The starting design was a 114-residue nanobody (VHH), modelled with all three CDRs and part of its framework against an LpdD-like chaperone-like domain-containing protein from Clostridia, possibly a single domain of that protein. All structures and outcomes were computed, and no binding was measured. Residues are numbered sequentially along each chain, not by an antibody scheme.

Target sequence: METDNFWEIKKKLTFTEICVEVRRLGDDYHILVSGGECPHIGCTVLAIPRPSLDGSGKMSSTASVLNVTGHKDEEVCRYLAEKVSAGKKTTVVCTGGIHMDGITKEQIAEIVEAMRIIAGEIVDK

Starting nanobody: QVQLVESGGGLVQVGGSLRLSCVVSGSIPSNNYMGWYRQAPGKRREMVADINSVGEPEYAGSVKGRFTISRDNAKKTSYLQMNNVKPEDTGVYYCRLLSYRRYWGQGTQVTVSS

The two are predicted to dock like this:
Amino acid sequence: METDNFWEIKKKLTFTEICVEVRRLGDDYHILVSGGECPHIGCTVLAIPRPSLDGSGKMSSTASVLNVTGHKDEEVCRYLAEKVSAGKKTTVVCTGGIHMDGITKEQIAEIVEAMRIIAGEIVDK
Amino acid sequence: QVQLVESGGGLVQVGGSLRLSCVVSGSIPSNNYMGWYRQAPGKRREMVADINSVGEPEYAGSVKGRFTISRDNAKKTSYLQMNNVKPEDTGVYYCRLLSYRRYWGQGTQVTVSS
Repeated sequence: METDNFWEIKKKLTFTEICVEVRRLGDDYHILVSGGECPHIGCTVLAIPRPSLDGSGKMSSTASVLNVTGHKDEEVCRYLAEKVSAGKKTTVVCTGGIHMDGITKEQIAEIVEAMRIIAGEIVDK
Repeated sequence: QVQLVESGGGLVQVGGSLRLSCVVSGSIPSNNYMGWYRQAPGKRREMVADINSVGEPEYAGSVKGRFTISRDNAKKTSYLQMNNVKPEDTGVYYCRLLSYRRYWGQGTQVTVSS
């Protein structure tokens, strides 16, 4: 059931469906990513917004990462947490992962593009 | 210790204008965002306007063209100029400072009377 404080984004890829569940907690966001052959929690990332140190005035974020499995889950969770934290200017936690044995370069590219689109949808909402 | 103090709230008639001020006391990094949020009874707190350290503003769609945010870095102050106010602008207005941490003021009440 979708509400102002909870919704899902689903993206069908050629080899799996990615589900991203977004929950607001006050001003902050909790995001759960799942997809691939065996849904699991492979990574947890906390992102905190921080004005960019380069003097541009742009917003960035600082991430802390807890890995359970390999680096692939970290890349997905970190990307979403960092982009949403900078875009919404608030604290974001992202957990979960996308598991695929024998993943190809083309499949990785699909995941990367899906994450870009999903992050944009969360920030724009 | 950093403190944010809002002022300028009060009663205003529909179509009128009001100017809110937020003064920051204490030591803060110059690279920060200053913003205004509001909360109507029974609703969640929502962004109204935000302005970065180089003066680039951002506005909620509901206030674009009516509200203007500005800042005076020397005085460590942000301003929210509210013009052509509507009944839906009624609520508690909070100043927010975002740097390494998030800081909130205590809020100032704005009431738009018909």

In CDR1, Y33 lay against target P51, G57, M59 and K89 and hydrogen-bonded to the G57 and M59 backbone, while N31 bonded to the backbone of target S52. In CDR2, N52 bonded to the backbone of target G57, and D50 and E58 formed salt bridges with target K89. In CDR3, L98 rested on target P49, M59 and K89, R96 bonded to the K89 backbone, and R102 engaged target D28, T90 and T91. Framework R45 paired with target D27, and R44 sat against the like-charged target R24. Each trial was compared with the template, the best design up to that point.

Trial 1 combined N32->L in CDR1 with S99->L in CDR3, and the modelled interface deteriorated. Both original residues had only grazed the target, N32 at P51 and S99 at P49, R50 and P51. The variant could not be placed with confidence, and such faint contacts did not explain why.

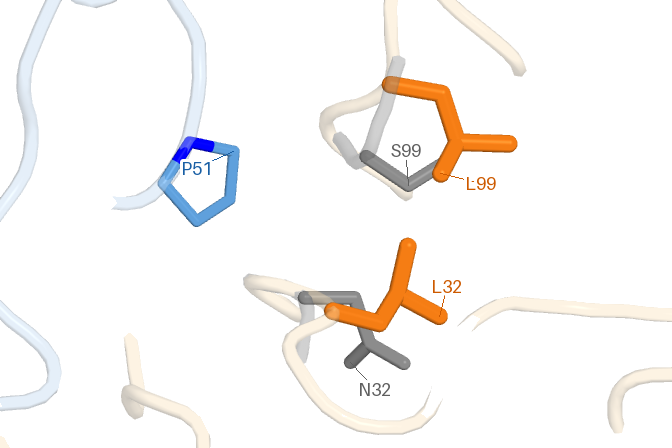
Binder N32->L and S99->L beside target P51, with old side chains in gray, new ones in orange and target residues in blue. Throughout, dashed lines are the polar contacts of just the one model drawn; the discussion ignores those that don't recur across predictions.

With Y33->K and R102->N in trial 2, the modelled interface deteriorated sharply, leaving no reliable pose. A flexible cation replaced the ring that had covered target P51 and M59, and may have been repelled by target K89. Asparagine also could not reproduce the salt bridge from R102 to target D28. Either mutation could have been responsible.

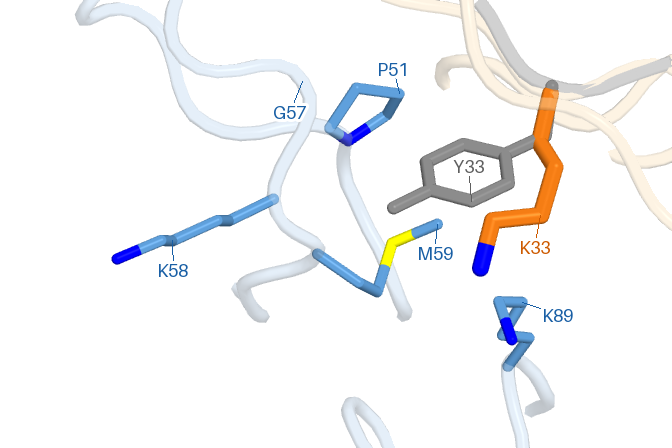
Binder Y33->K, overlaid on the template's pose, with target P51, G57, K58, M59 and K89.

Trial 3 introduced Y33->W, S99->I and R102->Q, which left the modelled interface essentially unchanged. W33 still covered target P51, M59 and K89, adding K58 and keeping the G57 hydrogen bond but not the one to M59. I99 remained peripheral, and Q102 gave up the arginine's polar bonds, only brushing target K89 and T90. Gains and losses may have cancelled, and the template was kept.

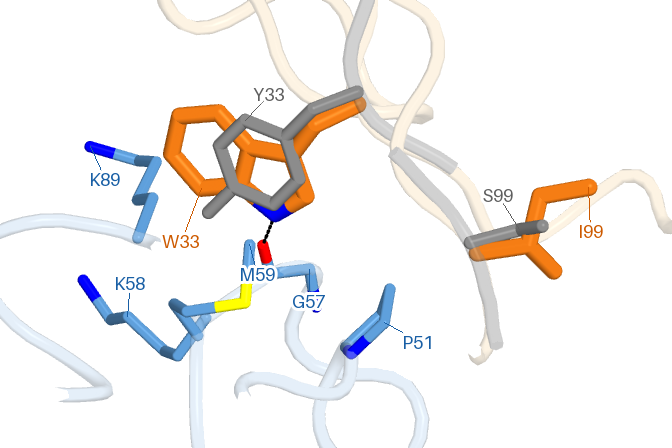
Binder Y33->W and S99->I with target P51, G57, K58, M59 and K89.

In trial 4, N52->D and R101->G caused a large deterioration of the modelled interface, and no dependable pose emerged. Binder N52 had hydrogen-bonded to the backbone of target G57, and aspartate lacks its amide donor. R101 had no stable contact, although glycine there could have loosened CDR3.

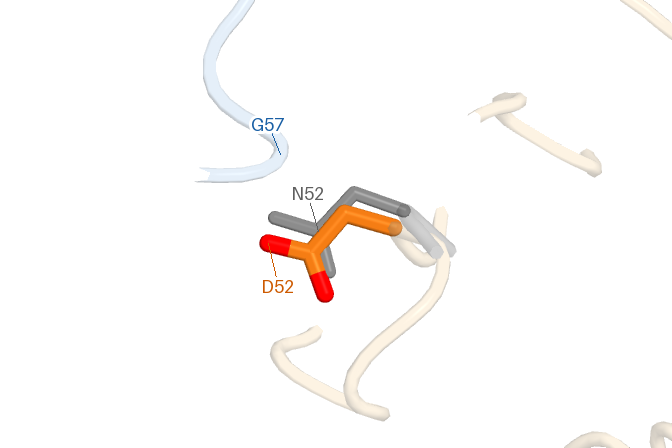
Binder N52->D beside target G57.

Trial 5 made P29->S, D50->V and L98->W, and the modelled interface improved. W98 retained the leucine's contacts with target P49, M59 and K89, extended to P51 and hydrogen-bonded to the K89 backbone. An indole plausibly suited this site by offering both a broad nonpolar face and an NH donor. V50 leaned on target K89 in place of the salt bridge, and position 29 stayed clear of the target. Binder R96 lost its backbone bond, and R102 traded target D28 and T90 for P49. All three mutations were carried forward, their individual shares unresolved.

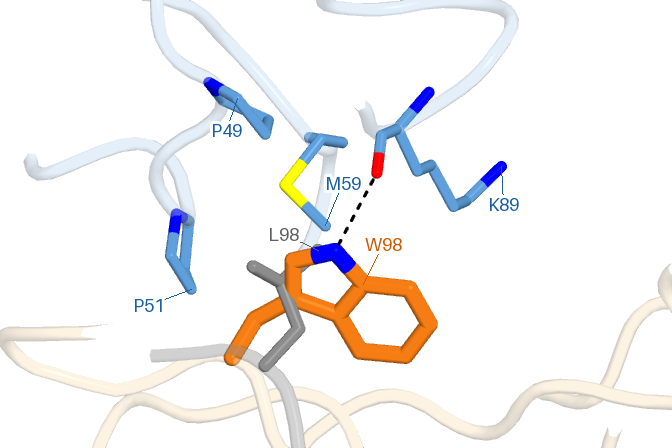
Binder L98->W with target P49, P51, M59 and K89.

Trial 6 paired E56->N with W98->H. The modelled interface deteriorated greatly, and the nanobody's placement became uncertain. Binder E56 had only skimmed target S56, so suspicion fell mainly on histidine, whose smaller, more polar ring would cover less of target P49, P51 and M59.

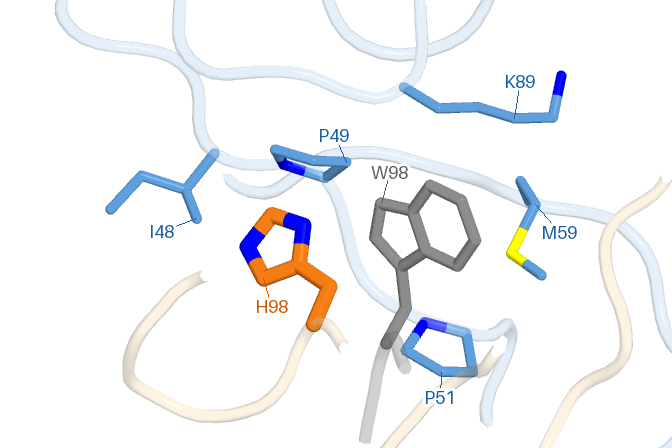
Binder W98->H with target I48, P49, P51, M59 and K89.

The single mutation R102->G in trial 7 made the modelled interface deteriorate severely, with no trustworthy pose. R102 had rested on target P49, and glycine removed that contact while adding flexibility to CDR3. Since glutamine had been tolerated in trial 3, on an earlier template, a long side chain may have mattered more than the positive charge.

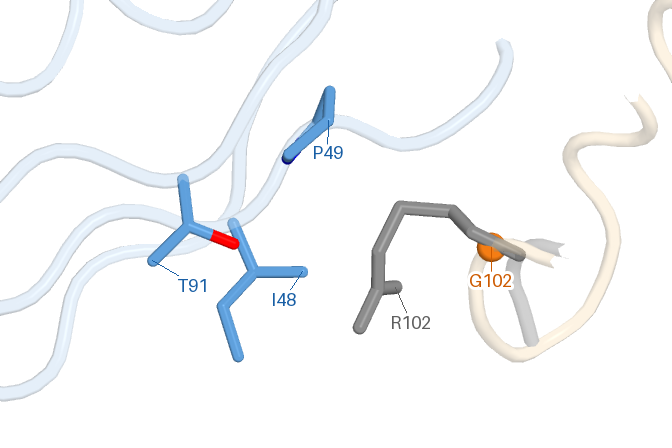
Binder R102->G with target I48, P49 and T91.

For N32->A with E58->I, in trial 8, the deterioration of the modelled interface was again large. No arrangement was predicted with confidence. Isoleucine could not replace the salt bridge from binder E58 to target K89, a likelier cause than shortening N32 at the edge of target P51, though the two were not separated.

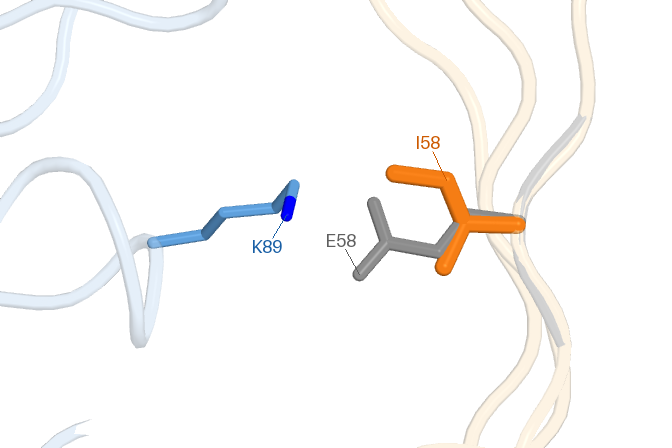
Binder E58->I, overlaid on the template's pose, beside target K89.

Trial 9 tested N31->R alone, and the modelled interface deteriorated markedly. The arginine lay against target L53 but lost the asparagine's hydrogen bond to the backbone of target S52. A new bond from binder R102 to target T91 did not compensate. The short amide was probably better matched to the distance to this target loop.

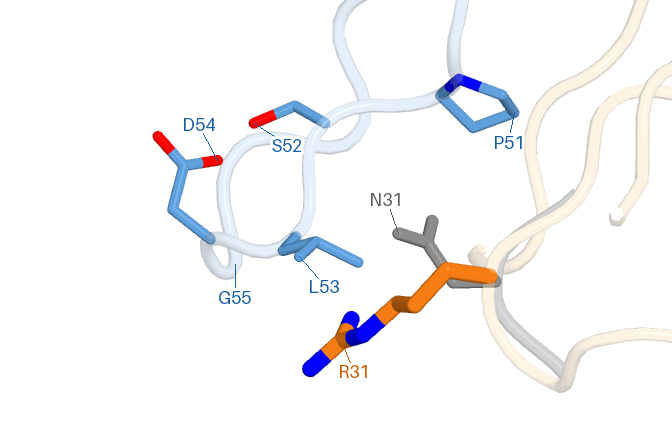
Binder N31->R with target P51, S52, L53, D54 and G55.

When trial 10 applied E58->N and S99->Y, the modelled interface deteriorated steeply and the pose was no longer well defined. Neutral asparagine removed the charge pairing with target K89, while tyrosine added a large ring where serine had just reached target P51. Lost attraction and crowding were both plausible.

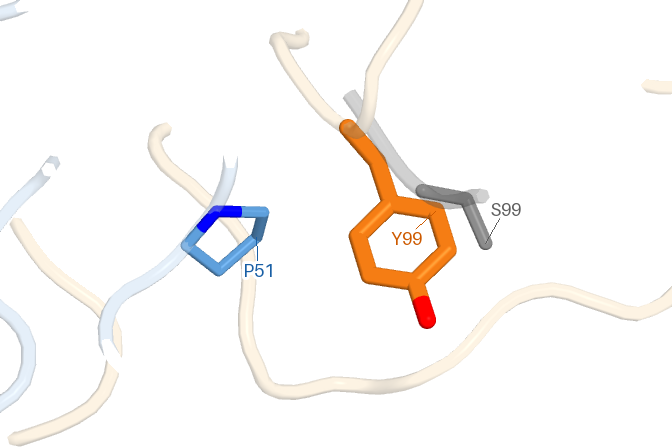
Binder S99->Y beside target P51.

In trial 11, N32->T improved the modelled interface. Like the asparagine, threonine made only slight contact with target P51, so the direct contacts did not account for the gain. Binder Y100 now settled against target R50, suggesting that the small, branched residue may have helped position the neighbouring loops. T32 entered the template.

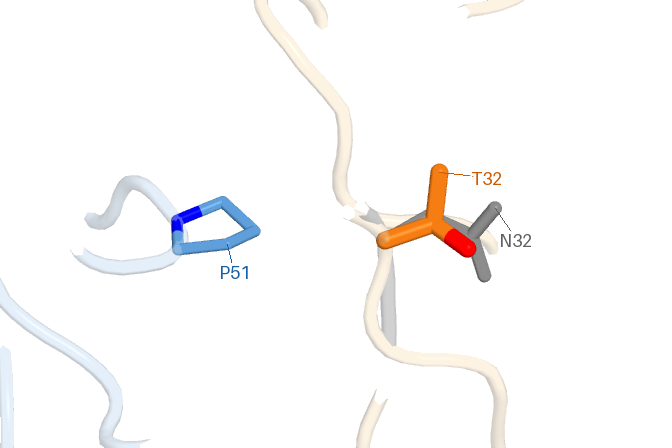
Binder N32->T beside target P51.

Trial 12 combined the reversions V50->D and W98->L with R101->A, and the modelled interface deteriorated substantially. L98 lost target P51 and the K89 backbone bond, D50 touched K89 without recovering its salt bridge, and position 101 remained out of contact. Binder R96 and R102 regained polar bonds seen in the starting design, but R102 left target I48 and P49. Those bonds appeared to be a poor exchange for close coverage of the target's proline-bearing strand.

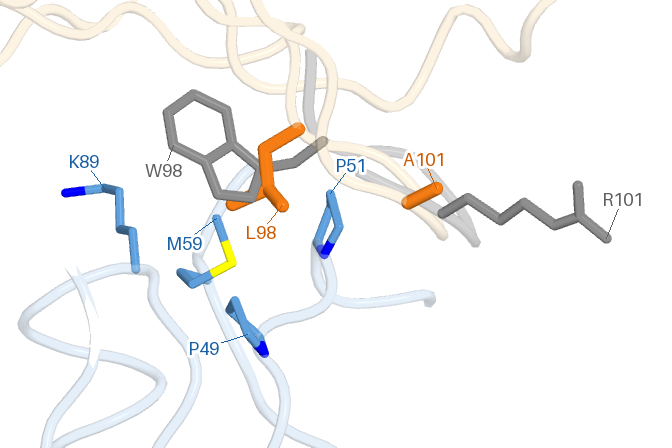
Binder W98->L and R101->A, shown with target P49, P51, M59 and K89.

Y33->W and V54->K followed in trial 13, where the modelled interface improved. W33 kept target P51, K58, M59 and K89 and the G57 backbone bond, but lost the tyrosine's packing against G57 and its bond to M59. Where valine had made no lasting contact, the longer binder K54 lay along target S56 and hydrogen-bonded to its backbone. This added reach could explain the gain, but it was not tested alone. Both mutations were retained.

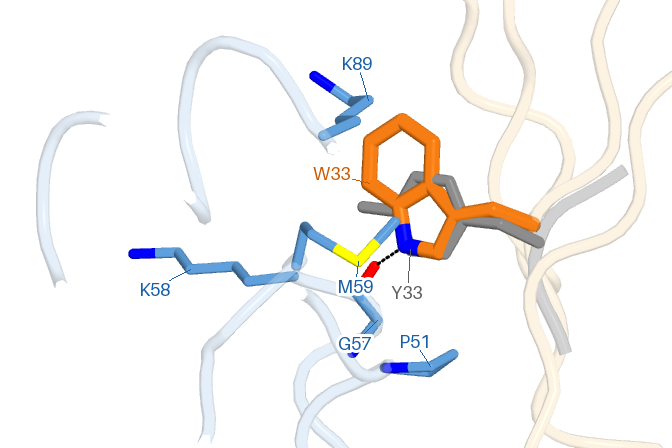
Binder Y33->W with target P51, G57, K58, M59 and K89.

In trial 14, W98->L and S99->N led to a pronounced deterioration of the modelled interface. L98 held only target K89, losing P49, P51, M59 and the backbone bond, while N99 moved against P51. Binder N31 also lost its bond to target S52, N52 its packing against target G57, and R102 its contact with target I48. The pattern suggested that the tryptophan had helped seat the whole binding face.

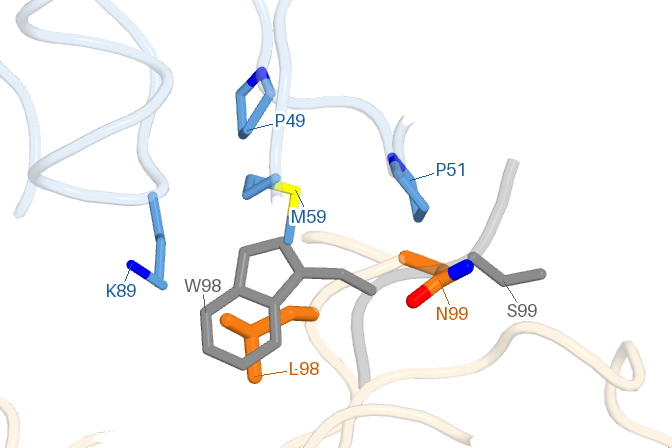
Binder W98->L and S99->N with target P49, P51, M59 and K89.

Trial 15 made only S99->P, and the modelled interface deteriorated heavily. The proline and binder N31 both came to rest on target P51, and binder R44 and R96 gained polar contacts with target G26 and D27, respectively. However, W33 lost its bond to target G57, K54 its packing along target S56, and R102 its contact with target I48. Proline's constrained backbone may have reshaped CDR3 and shifted the nanobody.

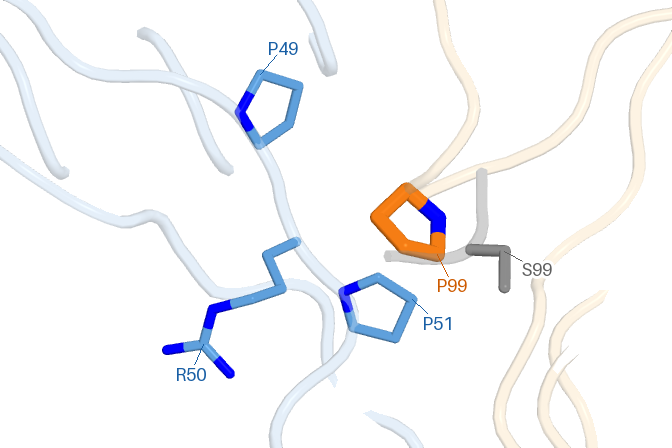
Binder S99->P with target P49, R50 and P51.

Trial 16 brought together N52->S, E58->D and S99->N. The modelled interface deteriorated to a large degree, and no credible pose remained. Shortening binder residues 52 and 58 may have put target G57 and K89 out of reach, even with hydrogen-bonding ability and charge preserved. The effect of N99, replacing a serine at the margin of target R50 and P51, could not be separated.

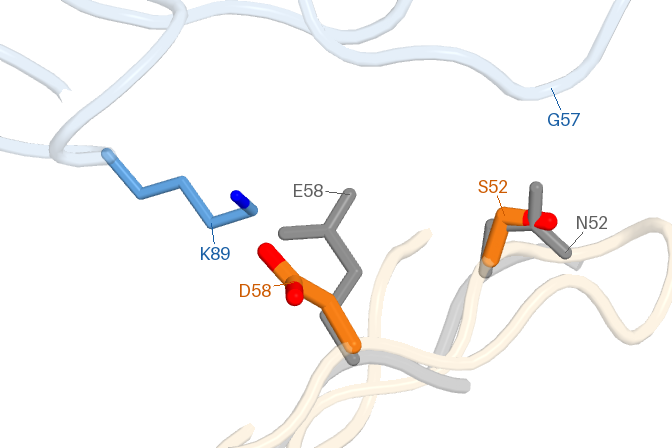
Binder N52->S and E58->D with target G57 and K89.

After Y100->N and R101->A in trial 17, the modelled interface stayed about the same. In this template Y100 only grazed target R50, and N100 made no consistent contact, nor did either residue at position 101. These side chains therefore seemed to contribute little, and the template was unchanged.

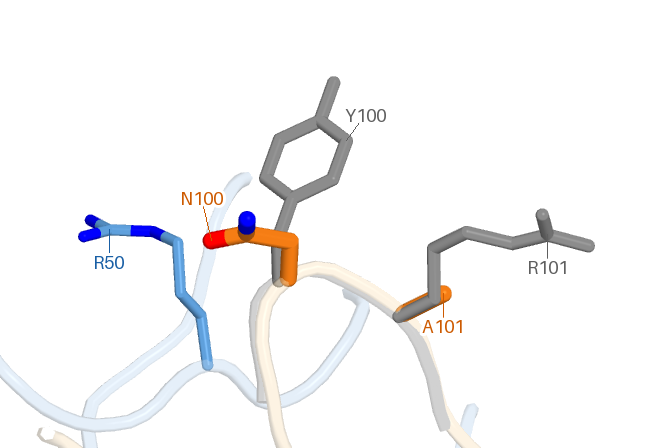
Binder Y100->N and R101->A, shown with target R50.

Trial 18 joined W98->L to R102->E, and the modelled interface deteriorated drastically, without a convincing pose. Leucine again stood in for the indole that had spanned target P49, P51, M59 and K89. Glutamate replaced the arginine lying on target I48 and P49, and might also have been repelled by nearby target D28.

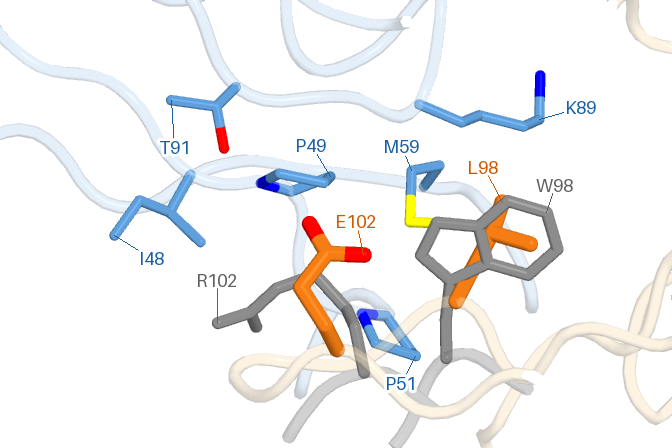
Binder W98->L and R102->E, overlaid on the template's pose, with target I48, P49, P51, M59, K89 and T91.

The best design overall came from trial 13 and carried P29->S, N32->T, Y33->W, D50->V, V54->K and L98->W. Its modelled interface was confidently predicted and greatly improved over the start.

Final nanobody: QVQLVESGGGLVQVGGSLRLSCVVSGSISSNTWMGWYRQAPGKRREMVAVINSKGEPEYAGSVKGRFTISRDNAKKTSYLQMNNVKPEDTGVYYCRLWSYRRYWGQGTQVTVSS

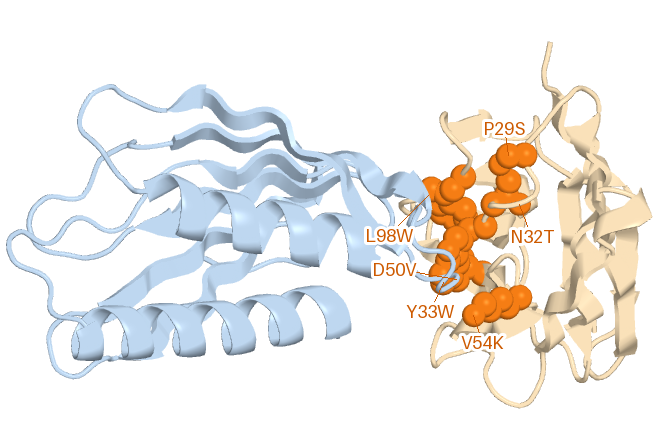
The final complex, with the target in pale blue, the binder in pale orange and side chains differing from the start as orange spheres.

The predictions favored a binder that covered target P49, P51, M59 and K89 with large aromatic side chains: tryptophan at 98 and tryptophan or tyrosine at 33. Target K89 was best met by binder V50 for packing and E58 for a salt bridge. Along the target loop from S52 to G57, they favored backbone hydrogen bonds from binder N31, N52 and possibly K54. A long side chain at binder 102, arginine in the best design, lay on target I48 and P49. Threonine at 32 and serine at 99 were favored despite little direct contact, whereas binder positions 100 and 101 appeared more permissive.

The clearest mutations to avoid, each tested alone, were arginine at binder 31, proline at 99 and glycine at 102. The predictions also disfavored smaller residues at 98, lysine at 33 and the replacements tried for N52 and E58, although that evidence came only from combined mutations.